# Fitting a minibinder to a Bacillaceae spore coat protein

The surface this binder covers is built mostly from β-strands, with exposed hydrophobic side chains, backbone available for hydrogen bonding, and polar loops. It belongs to a spore coat protein from Bacillaceae, and the sequence shown may be just one domain of that protein.

Target sequence: MSVVAIITGNGPCSAAPLLRATVTVNIINSGPNAGCAEIIVTNSPSSKGFIDSLGLTVNNPGPFTQVSGPGNEGSLSGGKCLRGCLPNSDIVQKFKTQSQRINPGNSGTFVICSTTSFTEAQFQSIGLHFKGIEGKDSICLSGSFGPVTTTPTVCTIPNPQTCCQVVVEFKTKLVPPALVGHDVKTEVFFTQPPVVEDVCPEKVIICGSLAKKITFIAVDEKGKRCKKVICDERAFQCIIDRDDANEGDHFEVCGFAVLCNGTPRPQNFGTRPGYKAGSTVEVFWKVIEKDIVKVCIRKNDCNDCNPISPCHPTSFSD

Starting 64-residue binder: MKLWYLLHLKNKKGKEYEFYYRPESAKNGMVEIMSREEMEEQMEGISDMFDEPVELLEYELVAM

This is the structural model for those sequences.
Amino acid sequence: MSVVAIITGNGPCSAAPLLRATVTVNIINSGPNAGCAEIIVTNSPSSKGFIDSLGLTVNNPGPFTQVSGPGNEGSLSGGKCLRGCLPNSDIVQKFKTQSQRINPGNSGTFVICSTTSFTEAQFQSIGLHFKGIEGKDSICLSGSFGPVTTTPTVCTIPNPQTCCQVVVEFKTKLVPPALVGHDVKTEVFFTQPPVVEDVCPEKVIICGSLAKKITFIAVDEKGKRCKKVICDERAFQCIIDRDDANEGDHFEVCGFAVLCNGTPRPQNFGTRPGYKAGSTVEVFWKVIEKDIVKVCIRKNDCNDCNPISPCHPTSFSD
Amino acid sequence: MKLWYLLHLKNKKGKEYEFYYRPESAKNGMVEIMSREEMEEQMEGISDMFDEPVELLEYELVAM
């Protein structure tokens, strides 16, 4: 049985880069390291930083020894690790060389032993310290370990997975306006999973919200330029036909994605003061982008696993 | 929060997708850890949801 901790940083509409990692702990069952923990730290390919240290909270008396993996092998101790994200770590490992860092898309495998054999349930928390982040900041993120169920033996009934697609249009005002000739960068994402809003005879209604982070060069009334980041959000609804839907039936969202990030298109052009006295530069106050989302559902035999409720369709960018 | 697999997919034309996915075996907020081979077994159903063949590039667990 394994335990896993998921490390996710920089919630939606954050200026900081996305950071993601997974930490898996397996107890070694045989050989010279029987009773030791194999700890696999995987830095997501999409992560915008490398991992240079970790801290663990473990309900095991120790003492602890790293027998293989990144960092210094030998005795391990705890500390007030990792810029405070795991202030009472029982095990701290810091990587001293660039070759020991865990880069995006890579994994580090650690074998750590104790004089008292580990169990998976003893692993409580992990902190990961990320560096190499755009803007030269470092970030410490933590997560809790939890059990992962094994694949059950099931008597299955066919449960079709069906989807809807919808266009989400962002009409976003830019204040101060954006400088023409410089790219507007947009990142589109979900802040939370879409949900089943309602179940009608033969129909399932989905609702959700799509967020956008917009980066541009703003020009103020005096012509001063600065990089600006803003956040916008749009609610959406989608309908899925289901012959097996009736009022009171339970459905759940089983998958979702952004299928297409549209090209941001400038609108509402005008001018602002330029660099030289009496000169002007062209600006725009609005950008339009159409994005496509997909949401997929399956029927759920479970009692109230997905409560039926209306979404909040209000957008603050209007 | 629930655990999701974040699948990095590619279609025949090289278009890439990030698909958040919970297998049917998922319960409550948790999912089973799947090997690459086990996740590949999911890909026929995932291609059906996309109405086209999609190839699994990579996958990872996320909380959302």
């Amino acid at each position: 049985m394994s335990v896993v901790a998921i490390i996710t940083g920089n919630g939606p509409c954050s200026a900081a880069p996305l950071l993601r990692a997974t930490v898996t702990v397996n107890i070694i069952n045989s050989g010279p390291n029987a009773g030791c923990a194999e700890i696999i730290v995987t830095n997501s390919p999409s992560s915008k930083g490398f991992i240079d240290s970790l801290g663990l909270t473990v309900n095991n008396p120790g003492p602890f020894t790293q027998v293989s993996g990144p960092g210094n092998e030998g005795s391990l101790s705890g500390g007030k690790c990792l810029r405070g994200c795991l202030p009472n770590s029982d095990i701290v490992q810091k990587f001293k060389t660039q070759s020991q860092r865990i880069n995006p898309g890579n994994s580090g495998t650690f074998v750590i032993c104790s004089t008292t054999s580990f169990t998976e349930a003893q692993f409580q928390s992990i902190g990961l310290h990320f560096k190499g982040i755009e803007g030269k900041d470092s970030i410490c993120l933590s997560g809790s370990f939890g059990p992962v169920t094994t694949t059950p033996t099931v008597c299955t009934i066919p449960n079709p997975q069906t989807c809807c697609q919808v266009v989400v249009e962002f009409k976003t005002k830019l204040v101060p306006p954006a400088l023409v000739g410089h790219d507007v960068k947009t990142e589109v994402f979900f802040t939370q999973p879409p949900v089943v809003e309602d179940v009608c005879p033969e129909k399932v209604i989905i609702c959700g919200s799509l967020a956008k982070k917009i980066t541009f060069i703003a020009v103020d009334e005096k012509g001063k330029r600065c990089k600006k980041v803003i956040c916008d959000e749009r609610a959406f609804q989608c309908i899925i036909d289901r012959d097996d839907a009736n009022e009171g039936d339970h459905f759940e969202v089983c998958g979702f994605a952004v299928l297409c990030n549209g090209t941001p298109r400038p609108q509402n052009f005008g001018t602002r003061p330029g660099y030289k006295a009496g000169s002007t530069v062209e600006v725009f106050w609005k950008v339009i982008e159409k994005d496509i989302v997909k949401v997929c559902i399956r029927k759920n035999d479970c009692n109230d696993c997905n409560p039926i409720s209306p979404c909040h369709p209000t957008s603050f960018s209007d | 929060m629930k655990l999701w697999y974040l699948l990095h997919l590619k279609n025949k034309k090289g278009k890439e997708y990030e698909f958040y996915y919970r297998p049917e075996s998922a319960k409550n907020g948790m999912v089973e850890i799947m090997s690459r081979e086990e996740m590949e077994e999911q890909m026929e159903g995932i291609s059906d949801m996309f109405d086209e063949p999609v190839e699994l590039l990579e996958y990872e667990l996320v909380a959302m």

All structures and binding outcomes here come from computational prediction, not from measurement. Each mutant is made from, and compared with, the best design so far, called the parent sequence.

## The binder's second strand and nearby contacts

What happens when binder Tyr20 changes to Phe and Arg22 to Thr? Tyr20 hydrogen-bonds to target Arg20 and lies against target Phe256, pairing with its backbone. The backbone of Arg22 bonds to target Cys254 and Arg298.

Predicted binding is essentially unchanged, and the parent sequence stays. The bond to target Arg20 disappears, but the ring packing and backbone bonds survive, suggesting that the tyrosine hydroxyl is dispensable.

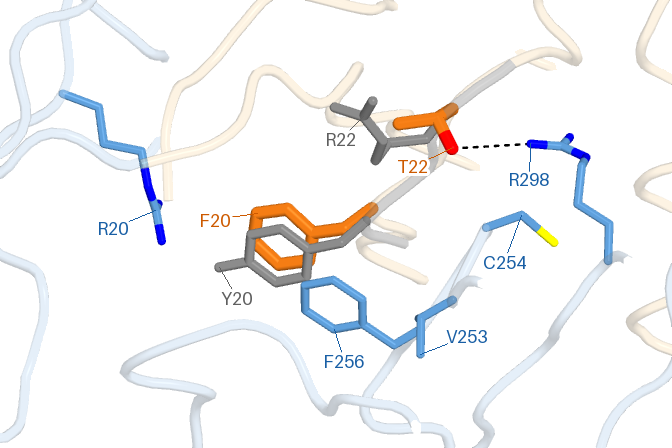
Tyr20 to Phe and Arg22 to Thr, with old side chains in gray, new ones in orange, and target residues including Arg20, Cys254, Phe256 and Arg298 in blue. Here and below, any dashes link polar atoms that lie close in one sampled model; only those that persist from model to model count as bonds in the text.

What if binder Tyr20 becomes Lys, while Glu58, which rests against target Pro45, becomes Gln?

Predicted affinity falls sharply. The mutant cannot be placed reliably on the target, so its contacts are unknown. Since Phe was tolerated at position 20, losing the ring against target Phe256 is a plausible cause, although Gln58 may contribute.

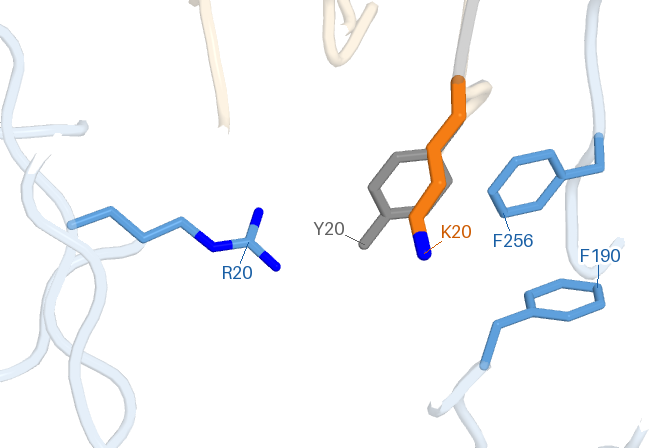
Tyr20 to Lys, overlaid on the parent pose beside target Arg20, Phe190 and Phe256.

How does the binder respond to Tyr17 to Met with Phe19 to Glu? Tyr17 touches target Leu259, and Phe19 covers target Gly255, Phe256 and Cys296.

Predicted binding is greatly reduced, and no dependable complex emerges. Burying a carboxylate where a phenyl ring sat would be costly, but that effect cannot be separated from the change at position 17.

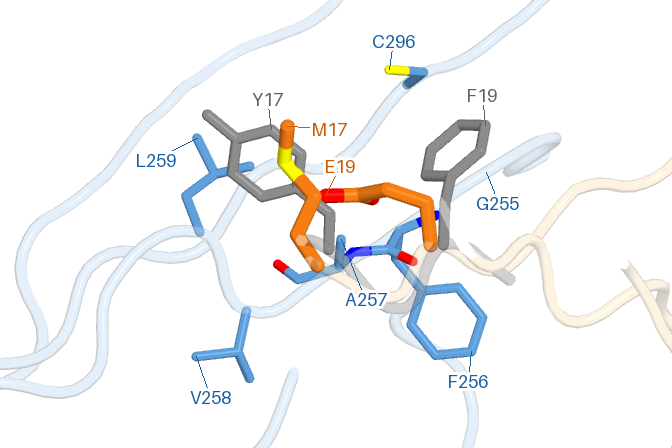
Phe19 to Glu and Tyr17 to Met, superimposed on the parent pose near target Gly255, Phe256, Leu259 and Cys296.

What follows from binder Glu18 to Ala and Phe50 to Tyr? Glu18 only grazes target Phe256, Ala257 and Val258, while Phe50, on the second helix, leans on target Leu259.

The pair is predicted to be strongly deleterious. The binder shifts, yet both positions keep their neighbors, so the contacts do not explain the loss. One possibility is that the added hydroxyl is poorly accommodated beside the leucine.

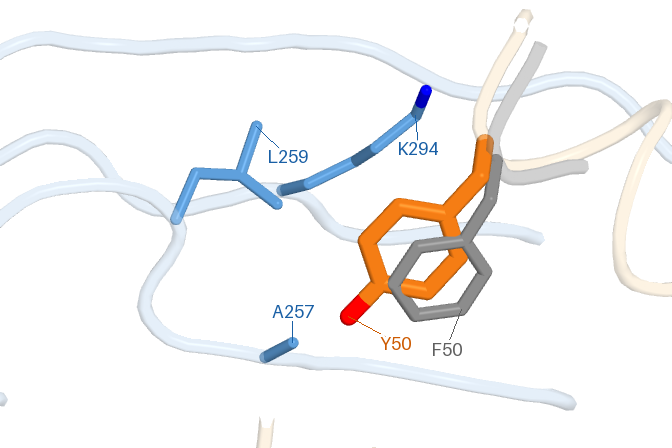
Phe50 to Tyr beside target Ala257, Leu259 and Lys294.

What about binder Phe19 to Tyr with Tyr21 to Val? Phe19 occupies the patch around target Gly255, and Tyr21 brushes target Gln161, Cys254, Gly255 and Arg298.

Predicted affinity decreases steeply, leaving no trustworthy binding geometry. The patch may lack room or a partner for a hydroxyl, or shrinking residue 21 may undermine the binder's own packing.

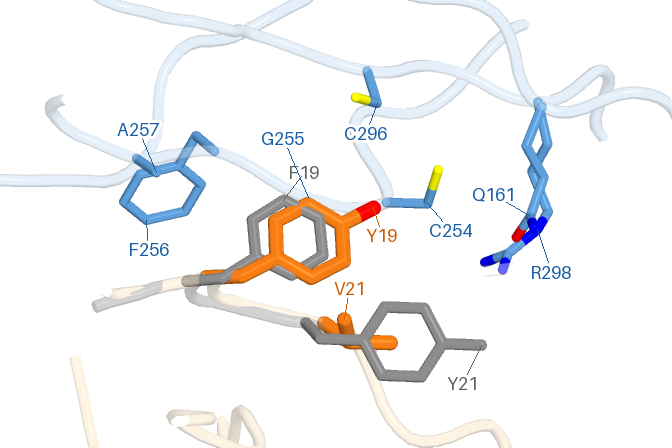
Phe19 to Tyr and Tyr21 to Val, placed on the parent pose near target Gln161, Gly255, Phe256 and Cys296.

## The flanking strands, loops and second helix

What is the effect of binder Trp4 to Tyr and Glu60 to Arg? Trp4, on the first strand, spans target Pro193, Val253 and Phe256. Glu60, on the third, hydrogen-bonds to target Ser44.

Predicted binding is reduced. In a shifted pose, Tyr4 retains Pro193 and Phe256 but loses Val253, and Arg60 finds no lasting partner. The smaller ring probably covers this hydrophobic patch less completely.

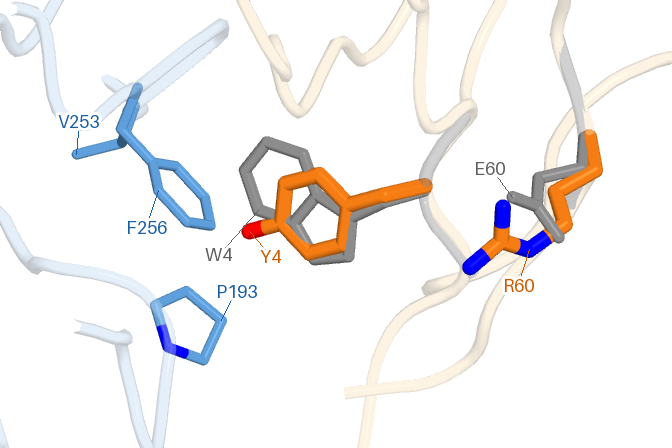
Trp4 to Tyr and Glu60 to Arg, with the parent overlaid on the new pose and target Pro193, Val253 and Phe256 drawn.

Suppose binder Glu60 instead becomes Lys, and loop residue Met30, which skims target Thr149, becomes Gln. What changes?

These mutations are predicted to be roughly neutral and are not kept. As the binder moves, Lys60 meets target Asn26 and forms a salt bridge with target Glu38. Gln30 has no stable contact, and binder Glu24 loses its bond to target Asn159, so gains and losses may cancel.

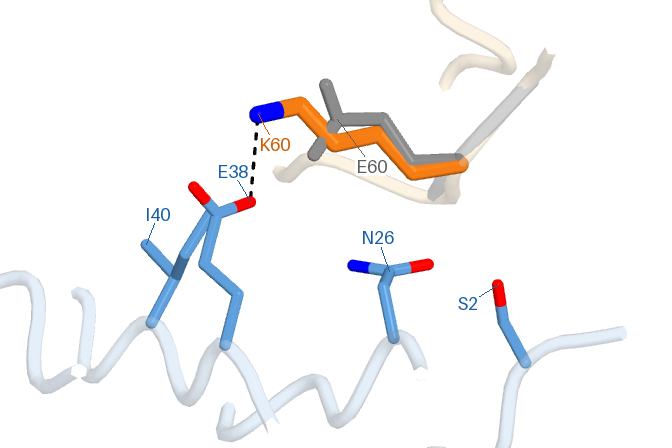
Glu60 to Lys near target Asn26 and Glu38, with the parent superimposed on the new pose.

How do Pro23 to Tyr and Asp51 to Trp fare in the binder's loops? The original residues lightly touch target Arg298 and Lys294, respectively.

Predicted affinity falls. Tyr23 makes no consistent contact, and Trp51 merely grazes target Gln165, Leu259 and Lys294. The repositioned binder gains a salt bridge from Glu24 to target Arg298 and packing from Arg22 on target Cys254. However, Arg22 loses its backbone bond to Arg298 and sits near that like charge, Phe19 leaves target Cys296, and Glu24 releases target Asn159. These costs apparently outweigh the gains.

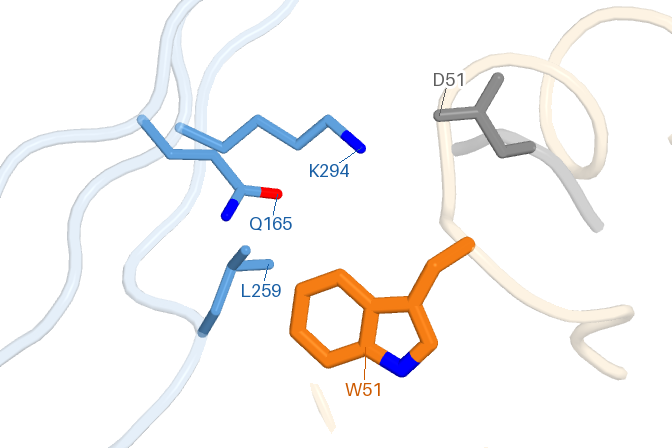
Asp51 to Trp beside target Gln165, Leu259 and Lys294.

What results from binder Phe50 to Trp with Met64 to Ala? Phe50 contacts target Leu259, and the terminal Met64 nestles among target Phe190, Gln192, Pro193 and Phe256.

There is a large decrease in predicted affinity. The pose changes, Trp50 trades Leu259 for target Lys294, and Ala64 reaches only Pro193. Both sites lose hydrophobic packing, so either could be responsible.

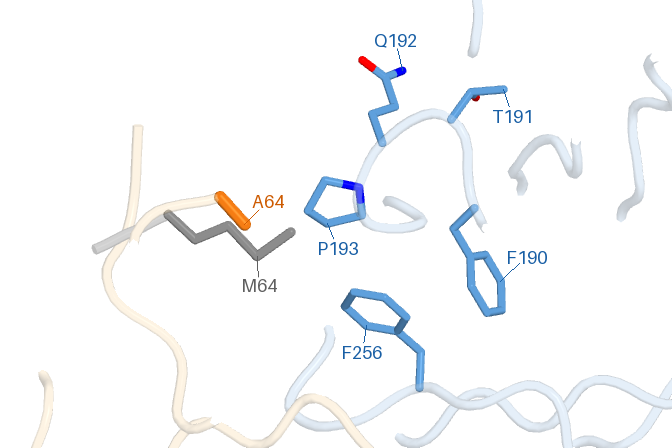
Met64 to Ala among target Phe190, Gln192, Pro193 and Phe256.

What if binder Trp4 to Tyr is paired with Glu60 to Asp, which shortens the side chain facing target Ser44 but keeps its charge?

Predicted affinity decreases. The binder shifts, Asp60 has no regular partner, and Tyr4 again misses target Val253. Getting this result with either charge at position 60 points toward the shared loss of tryptophan, without proving it.

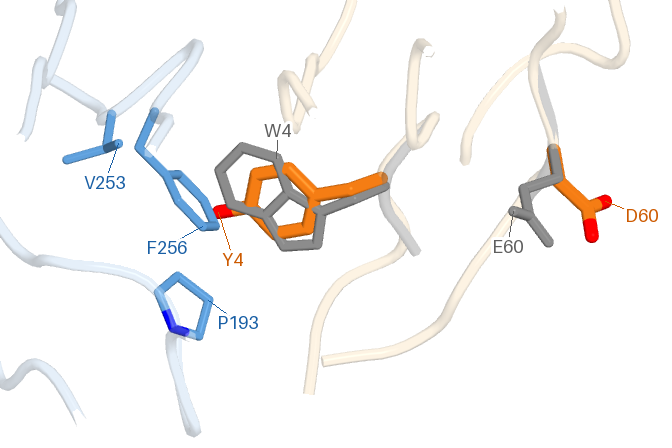
Trp4 to Tyr and Glu60 to Asp, with the parent aligned to the new pose and target Pro193, Val253 and Phe256 shown.

How does binder Trp4 to Thr behave alongside Lys2 to Val? Trp4 sits on the target's Pro193 patch, while Lys2 has only a glancing contact with target Asn306.

This mutant's predicted binding is reduced. Val2 reaches Pro193 in an altered pose, but Thr4 loses hold of the patch. Binder Phe19 and Met64 also lose target Cys296 and Gln192, respectively. A small neighboring hydrophobe seems unable to replace the broad indole ring.

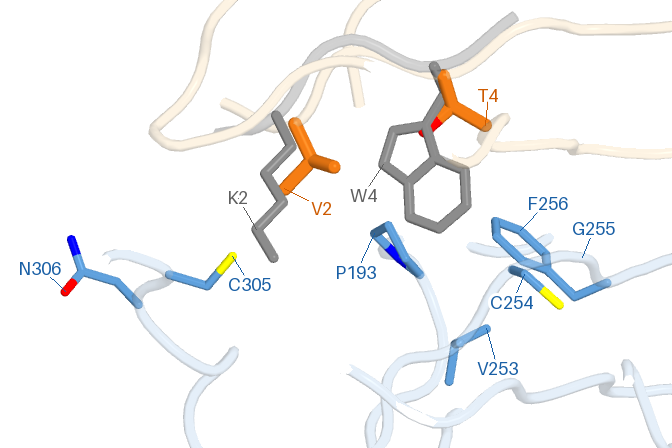
Trp4 to Thr and Lys2 to Val near target Pro193, Val253, Phe256 and Asn306.

What comes of binder Tyr17 to Trp and Glu60 to Ser, at the contacts with target Leu259 and Ser44?

Predicted affinity stays about level, so the starting design remains the parent sequence. Trp17 keeps Leu259, while Ser60 has no persistent contact. The pose adjusts, bringing binder Phe50 against target Lys294 and Met64 against target Thr191. Position 17 appears to accept a larger ring, and the Glu60 hydrogen bond looks nonessential.

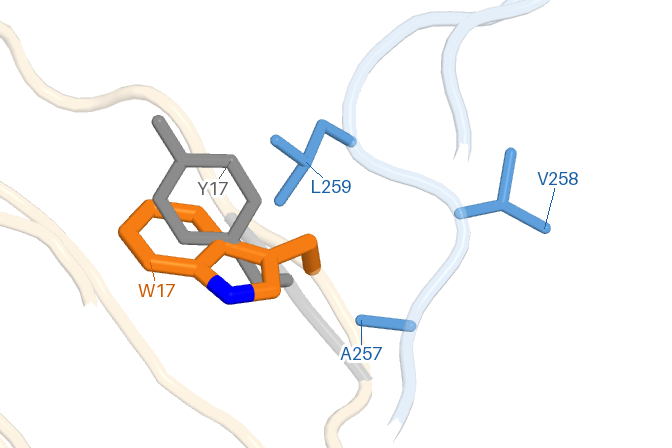
Tyr17 to Trp beside target Ala257, Val258 and Leu259, with the parent overlaid on the new pose.

## Around target Glu252, Val253 and the Ser44 loop

What do Arg22 to Tyr and Val54 to Met do in the binder's loops? Arg22 bonds through its backbone to target Cys254 and Arg298, whereas Val54 has no settled target contact.

Predicted binding is improved, and this mutant becomes the parent sequence. Tyr22 preserves the backbone bonds and adds packing against target Glu252 and Cys254. The binder also shifts so that Phe50 meets target Lys294. The added ring is the likelier explanation, since Met54 does not engage the target, but neither mutation was tested alone.

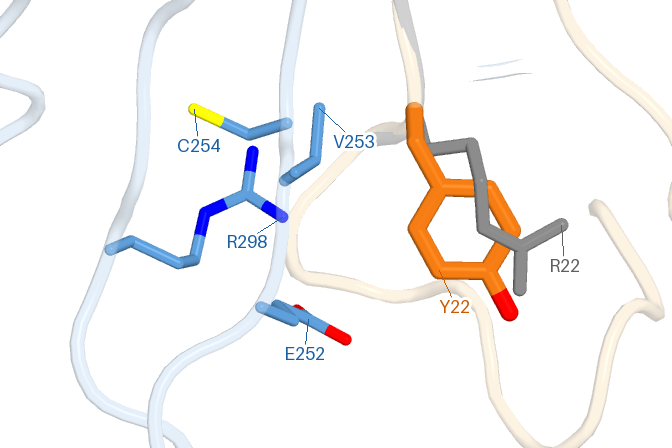
Arg22 to Tyr near target Glu252, Cys254 and Arg298, with the earlier binder laid over the new pose.

On this background, what happens with binder Trp4 to Val and Glu44 to Leu? Trp4 still covers target Pro193, Val253 and Phe256, and Glu44, on the second helix, lies near the like charge of target Asp52.

The combination is predicted to be deleterious. Neither new residue holds a target contact, the pose moves, and binder Tyr22 loses target Glu252. Any relief of charge repulsion is probably outweighed by uncovering the hydrophobic patch.

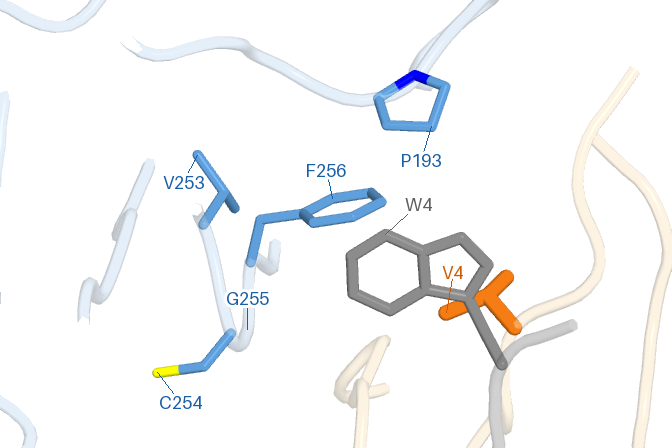
Trp4 to Val beside target Pro193, Val253 and Phe256.

What about binder Lys10 to Arg, on the first strand, and Ile33 to Glu, in a loop? Neither residue consistently touches the target in the parent sequence, although Ile33 met target Val148 in the starting design.

Predicted affinity rises, and both mutations are kept. Glu33 lies against target Pro45 and Ser46 and hydrogen-bonds to Ser44 and Ser46, including the latter's backbone. Serine hydroxyls and backbone amides suit a carboxylate, which may explain the gain, though an indirect effect of the noncontacting Arg10 remains possible. In the new pose, binder Leu3 meets target Arg20, and Tyr22 gives up its packing on target Glu252. Binder Lys27 forms a salt bridge with Glu252, while also approaching the like charge of target Arg298.

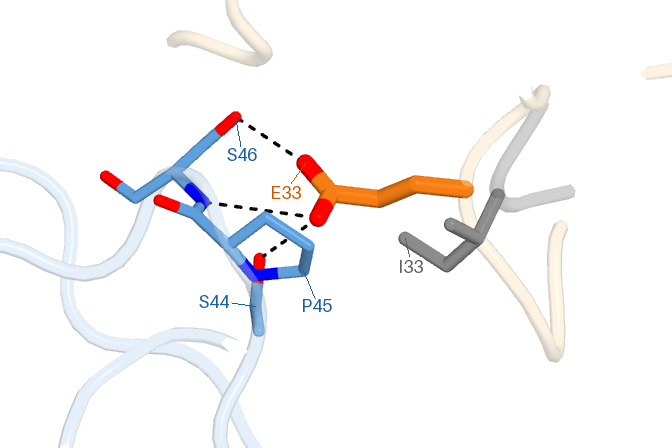
Ile33 to Glu at target Ser44, Pro45 and Ser46, with the earlier binder superimposed on the new pose.

## The whole interface

The best design carries Lys10 to Arg, Arg22 to Tyr, Ile33 to Glu and Val54 to Met, and its predicted binding is greatly improved over the start.

Final sequence: MKLWYLLHLRNKKGKEYEFYYYPESAKNGMVEEMSREEMEEQMEGISDMFDEPMELLEYELVAM

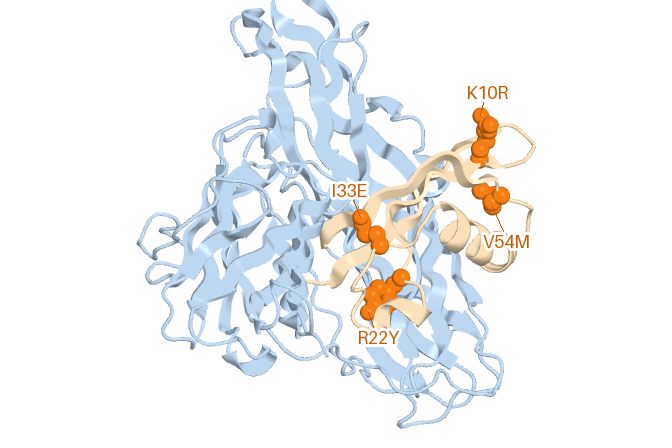
The final complex, with the target in pale blue, the binder in pale orange, and side chains that differ from the start as orange spheres.

The predictions favor a binder that pairs its backbone with target Phe256 and Cys254, through positions 20 and 22, and surrounds that pairing with large hydrophobic side chains. On the binder, this means Trp4 and Met64 around target Pro193 and Phe256, Phe19 over target Gly255 and Cys296, and Phe50 against target Leu259. Position 17 accepts Tyr or Trp, and position 20 Tyr or Phe. In the loops, the favored designs have Tyr22 against target Cys254 and Glu33 accepting hydrogen bonds from the target's Ser44 loop, while position 60 appears more permissive.

Because mutations came in pairs, these individual preferences are inferences. With that caution, the predictions argue against shrinking binder Trp4 or Met64, placing charge at positions 19 or 20, adding a hydroxyl to Phe19 or Phe50, and enlarging Phe50 or loop residues 23 and 51.